The target is 50S ribosomal protein L29 from Acidobacteriota.

Target sequence: MAFMGGSAYAMANSLTDGYILPSPVNLKRLTTEELRELQFEVEKLLRDLRGIIPDQADSLALQKRNQRLMRLQQALSVIASFASLRARGRA

Starting binder: HMTEEELEDDIEYAIQMIMMYVHALIRNAENPGTLSEREVRSHIRTVEKYIRKLKRLIKELKEVQQ

This is the structural model for those sequences.
Amino acid sequence: MAFMGGSAYAMANSLTDGYILPSPVNLKRLTTEELRELQFEVEKLLRDLRGIIPDQADSLALQKRNQRLMRLQQALSVIASFASLRARGRA
Amino acid sequence: HMTEEELEDDIEYAIQMIMMYVHALIRNAENPGTLSEREVRSHIRTVEKYIRKLKRLIKELKEVQQ
Repeated sequence: MAFMGGSAYAMANSLTDGYILPSPVNLKRLTTEELRELQFEVEKLLRDLRGIIPDQADSLALQKRNQRLMRLQQALSVIASFASLRARGRA
Repeated sequence: HMTEEELEDDIEYAIQMIMMYVHALIRNAENPGTLSEREVRSHIRTVEKYIRKLKRLIKELKEVQQ
């Protein structure tokens, strides 16, 4: 198992909080199955975060929410692109 | 025999692993109970493991660059 943090869930949370970057260095260590699992966890976190209505009077919470949304969207894009390129290399 | 690029990638990975586990320890200090006592010890051991690996990788990189 090559997940940073020991699970797809832990790795996805680390991506959300910006402790690790969605990059080839981190993704190349994952098998195709592990990439799918990571993608699923990132998609789930993104859906969950979008479903929470933030307190508009709490500017710090709004800022953190926006940062997390941006990180998840970027992570999902990079993971999907990496998985697609790898699948073509196997064909 | 690892290439310079492979060593640089492994160094980057080790640093990110250290950073990730250290941040988890910081979160636990700020919010007690986030990690169990066993999890805290395991995180510390993981950080120590990657620091040792990082030291070895840095030495190996210097040798390849000469």

All structures and binding effects described here are computed predictions, not experimental findings.

Round 1 tests Q16Y. In the binder's first helix, Q16 rests against target I20 and hydrogen bonds to target N26 and the backbone of L21. With this mutation, binding is expected to decrease relative to the starting design. The variant has no reliable pose, but a rigid ring may be hard to fit where a flexible side chain lay.

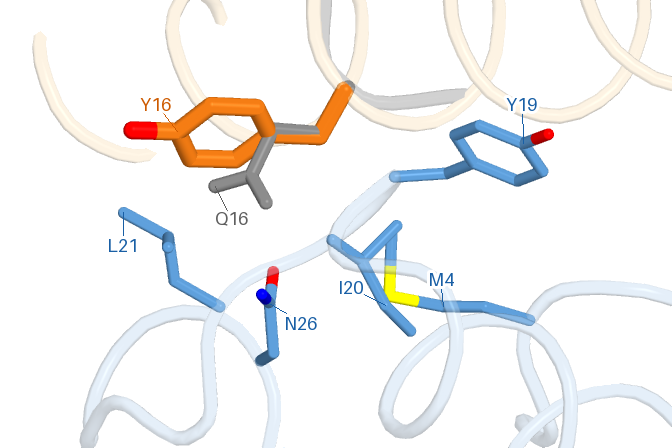
Q16Y laid onto the earlier pose, with the old side chain gray, the new one orange and target M4, Y19, I20, L21 and N26 blue. In every panel, a dashed line is a polar contact in that particular model; only those that persist from model to model count as bonds in the text.

Round 2 changes the same glutamine with Q16I. The variant is predicted to bind much worse, and its placement is again uncertain. Isoleucine branches close to the backbone, which may crowd the site, and offers no polar group in return.

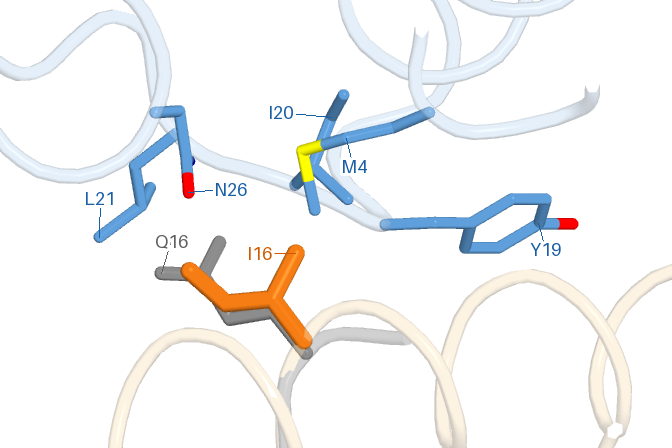
Q16I laid onto the earlier pose near target M4, Y19, I20, L21 and N26.

Round 3 introduces M17N, at a neighboring residue that touches target M4. Predicted affinity moves upward, and this becomes the running best. Asparagine still touches M4, while binder Y13 gains contact with target V25 and N26 and a hydrogen bond to the A2 backbone. Binder D9 leaves target V25, and binder Q16 leaves I20 and L21. The shorter side chain may let the helix settle differently.

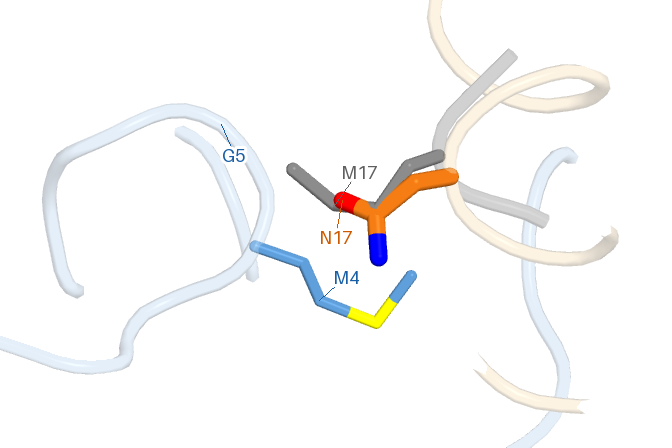
M17N beside target M4 and G5.

Round 4 tries E12Y, replacing a glutamate that lies against target V25. The model suggests far poorer binding. No dependable pose emerges, so the cause is open: the ring may be too bulky, or the charge may have been useful.

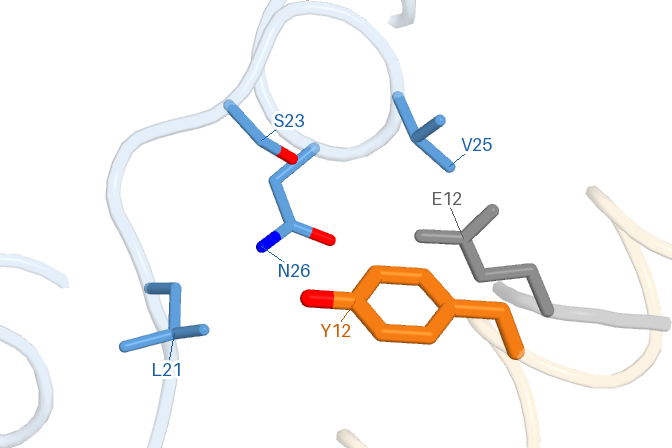
E12Y near target L21, S23, V25 and N26.

Round 5 makes Y13W. This tyrosine contacts target M4, V25, N26 and R29 and hydrogen bonds to the A2 backbone. The predicted result is a large loss, with no trustworthy pose. Tryptophan is aromatic too, but its larger rings and lack of a hydroxyl probably suit this closely surrounded position poorly.

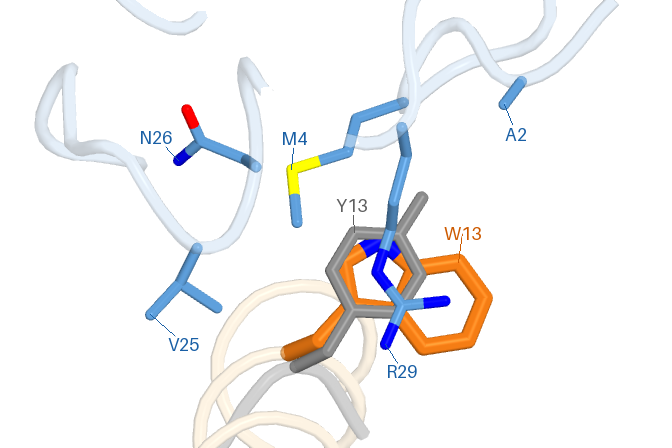
Y13W among target A2, M4, V25, N26 and R29.

Round 6 moves to a binder loop with T34E, where threonine has no persistent target contact. Binding is expected to decrease relative to the running best. Glutamate makes no lasting contact either, so the interface does not explain the result.

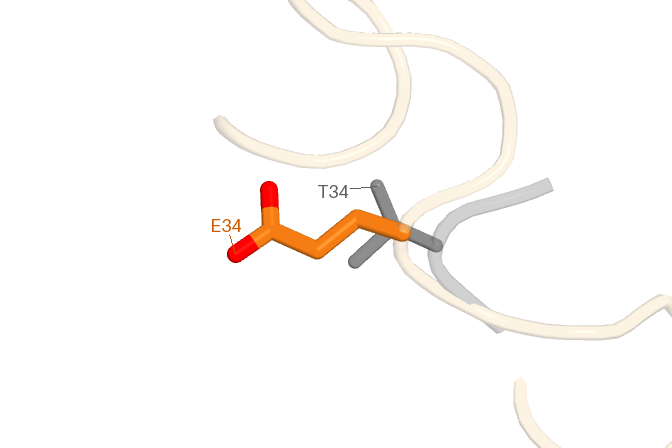
T34E, with no target residue close enough to draw.

Round 7 returns to the first helix with D9T, replacing an aspartate that forms a salt bridge with target K28. The variant is predicted to bind much worse and cannot be placed with confidence. Neutral threonine cannot balance the lysine's charge, which is a likely cause.

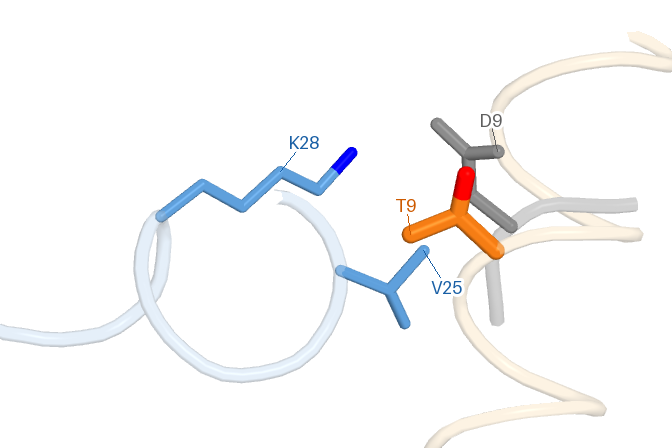
D9T near target V25 and K28.

Round 8 tests Y13E, at the tyrosine lying among target A2, M4, V25, N26 and R29. Modelled affinity drops sharply, and the pose is unresolved. Glutamate could in principle pair with R29, but it lacks the ring's broad surface. Taken with Y13W, this suggests that the site depends on tyrosine's particular size and shape.

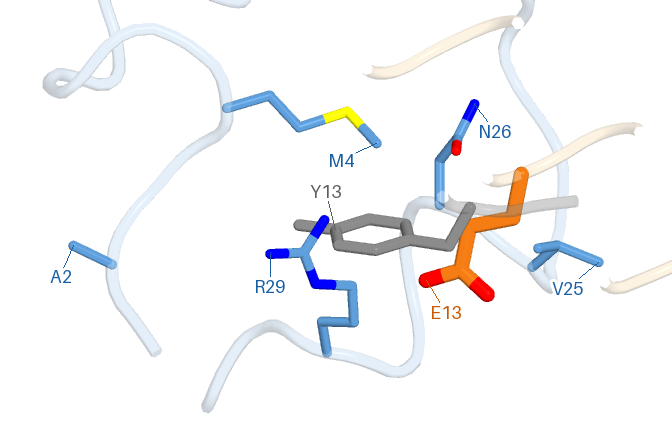
Y13E among target A2, M4, V25, N26 and R29.

Round 9 makes Q16N, shortening a glutamine whose remaining contact is a hydrogen bond to target N26. The calculation suggests poorer binding. Asparagine keeps that bond, so the contacts do not account for the loss, and the bond alone is evidently not enough to preserve predicted affinity.

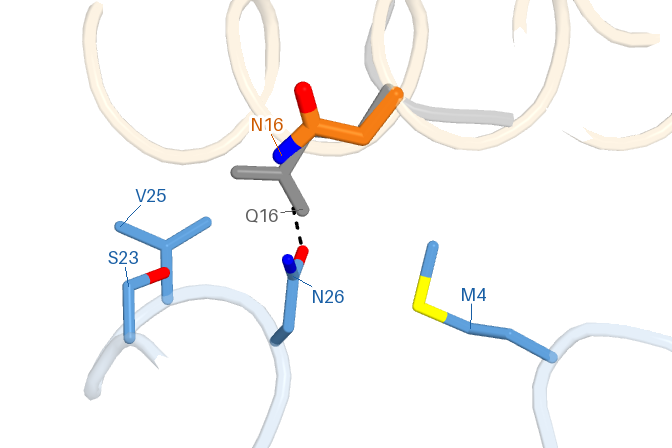
Q16N near target M4, S23, V25 and N26.

Round 10 introduces A24R, at a first-helix alanine with no regular target contact. The prediction is a gain, and A24R joins M17N in the running best. Arginine reaches target Y19, and its long side chain probably adds contact surface that alanine is too short to supply.

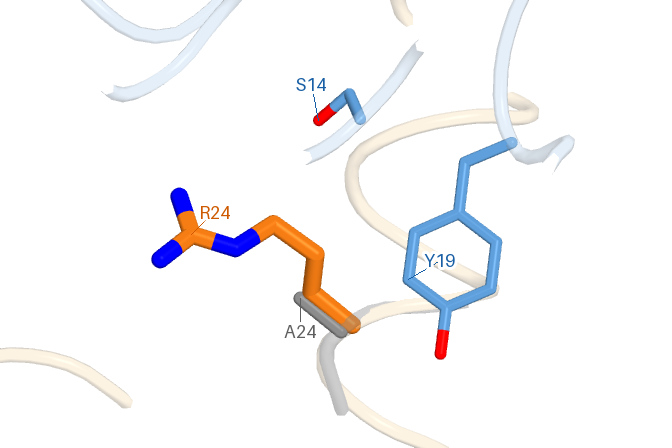
A24R near target S14 and Y19.

Round 11 tries N17I, at the asparagine touching target M4. Binding is expected to fall far below that of the running best. Isoleucine still touches M4, but binder Y21 loses a hydrogen bond to the target G5 backbone. Both methionine and isoleucine fare worse than asparagine here, so the site may prefer a compact polar group despite its hydrophobic neighbor.

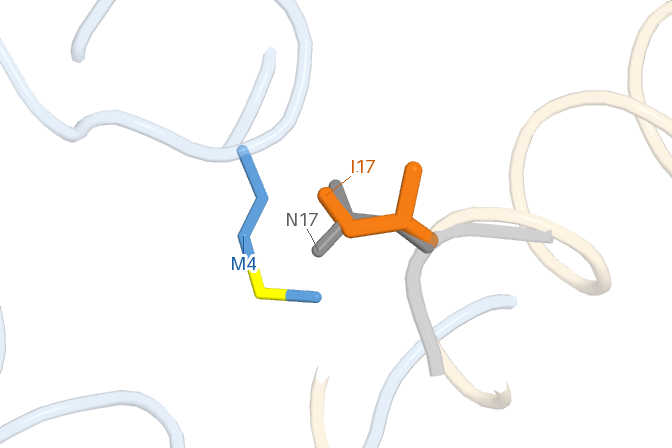
N17I beside target M4.

Round 12 makes M20V, at a first-helix methionine that contacts target M4, G5, S14 and I20. The variant is predicted to bind better, and M20V is carried forward. Valine keeps M4, S14 and I20, while binder Q16 now meets target M4 and I20, and binder M19 meets target Y19. The smaller side chain may let its neighbors approach more closely. Binder R24 leaves Y19, and the hydrogen bond from binder Y21 to G5 disappears, so losing that bond is unlikely to explain round 11 by itself.

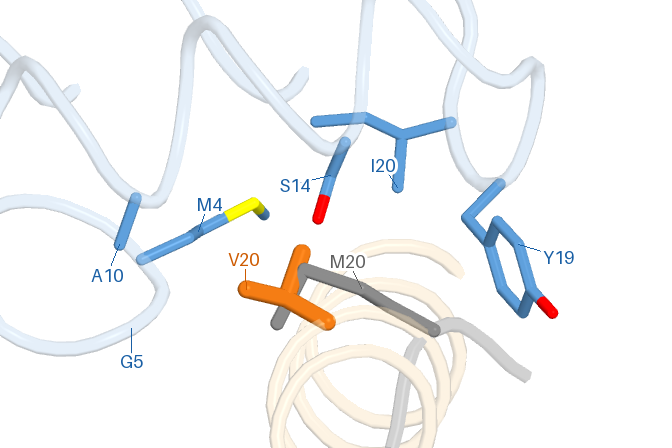
M20V among target M4, G5, A10, S14, Y19 and I20.

Round 13 follows with V20Y, replacing the valine set against target M4, S14 and I20. Predicted affinity moves steeply downward, and no convincing pose is found. Valine outperforms both methionine and tyrosine, which points to limited room at this position.

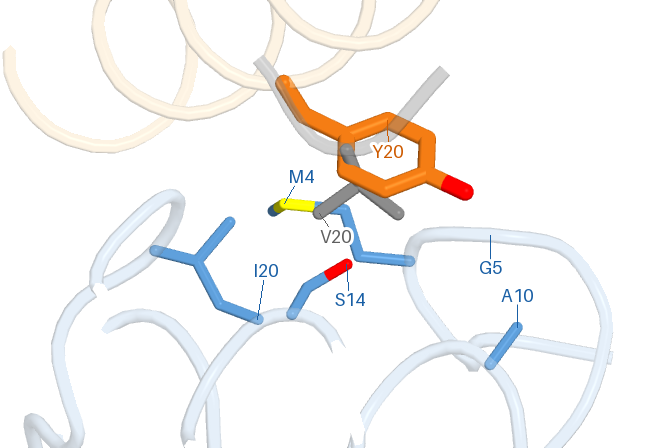
V20Y among target M4, G5, A10, S14 and I20.

Round 14 tests Q16G, removing a side chain that now contacts target M4 and I20 and hydrogen bonds to N26. Modelling suggests essentially unchanged binding, and the running best keeps Q16. Glycine only grazes M4 and I20, binder Y13 loses V25 and N26, and binder R24 loses target A10. In exchange, binder D9 touches target V25, binder E12 hydrogen bonds to target S23, and binder N17 bonds to the G5 backbone. These shifts may compensate, suggesting that an ill-fitting side chain here costs more than having none.

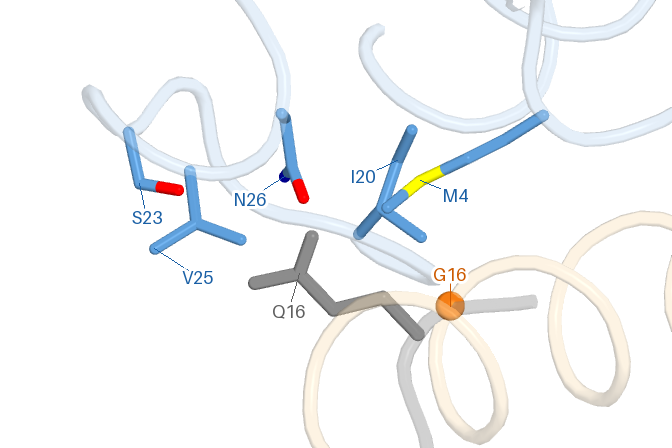
Q16G near target M4, I20, S23, V25 and N26.

Round 15 introduces R27Y. This first-helix arginine hydrogen bonded to target Y19 in the starting design, but now only brushes target Y9 and N13. The predicted result is no real change, and the mutation is not kept. Tyrosine finds no stable contact, so probably little is lost or gained.

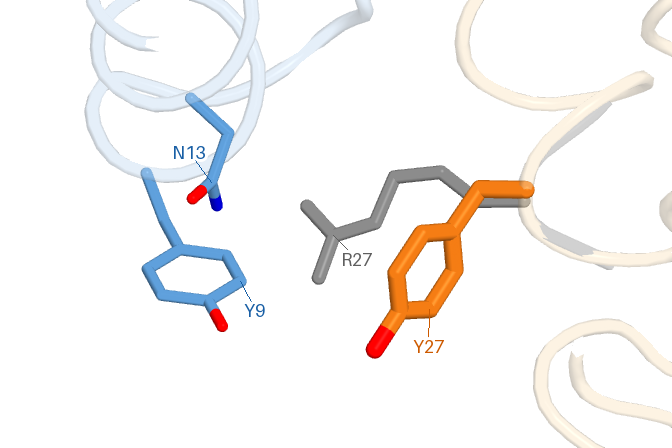
R27Y near target Y9 and N13.

Round 16 makes H23L. This first-helix histidine contacts target N13, S14, D17 and Y19, with hydrogen bonds to S14 and D17. Binding is expected to decrease relative to the running best. Leucine retains only Y19, and binder M19, V20 and R24 lose target Y19, S14 and A10 respectively, although binder Y21 regains its bond to G5. A hydrocarbon side chain cannot satisfy the serine and aspartate, which likely explains the loss.

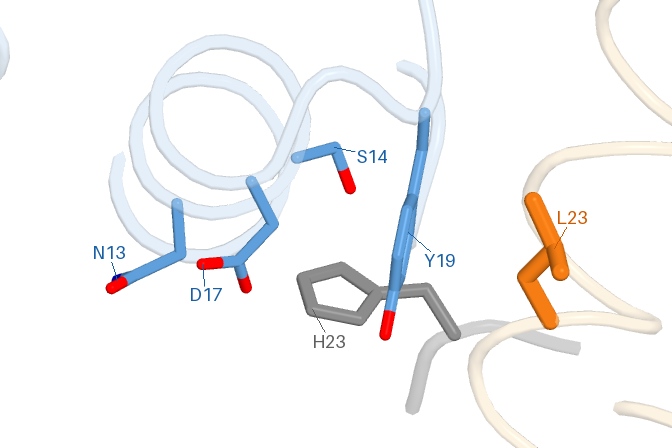
H23L among target N13, S14, D17 and Y19.

Round 17 tries R27N, at the arginine that skims target Y9 and N13. The variant is predicted to bind about equally well, and the running best stands. Like tyrosine, asparagine makes no sustained contact, consistent with a tolerant position at the edge of the interface.

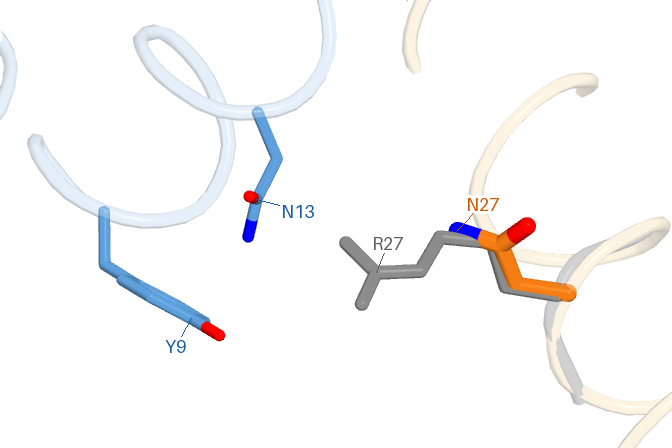
R27N near target Y9 and N13.

The best design overall is M17N+M20V+A24R. It has a confidently modelled interface and is predicted to bind far better than the starting design.

Final binder: HMTEEELEDDIEYAIQNIMVYVHRLIRNAENPGTLSEREVRSHIRTVEKYIRKLKRLIKELKEVQQ

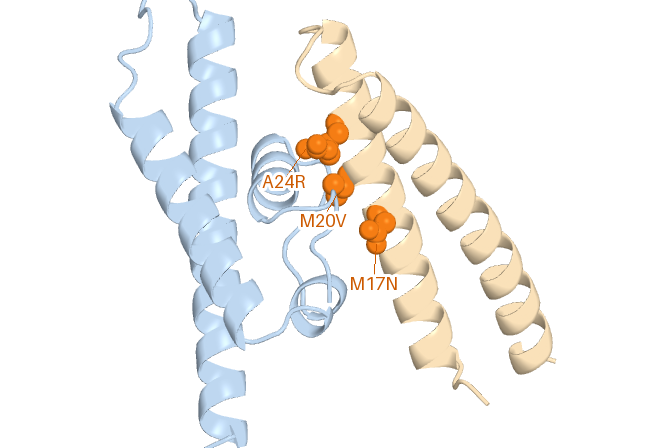
The final complex, with the target pale blue, the binder pale orange and the side chains changed from the start as orange spheres.

The predictions favor a binder that presents one helix to this target, with acidic residues at one end. Binder D9 and D10 pair with target K28 and R29, although only D9 was varied, and binder E12 lies against target V25. Position 13 favors tyrosine, which spans target M4, V25, N26 and R29.

In the middle of the helix, the predictions favor compact side chains: polar asparagine at 17 beside target M4, and nonpolar valine at 20 against target M4, S14 and I20. Position 16 accepts glutamine or, in the final background, glycine. Farther along, histidine at 23 supplies hydrogen bonds to target S14 and D17, and arginine is preferred to alanine at 24, where it ends up against target G5 and A10. Binder M19 and I26 touch target Y19, and binder Y21 touches G5, but none of these was varied. Position 27 tolerates both replacements tried.

The predictions argue against tyrosine at 12, 16 or 20, isoleucine at 16 or 17, and asparagine at 16. They also disfavor removing the charge at 9, exchanging Y13 for tryptophan or glutamate, making 23 nonpolar, and placing glutamate at loop position 34.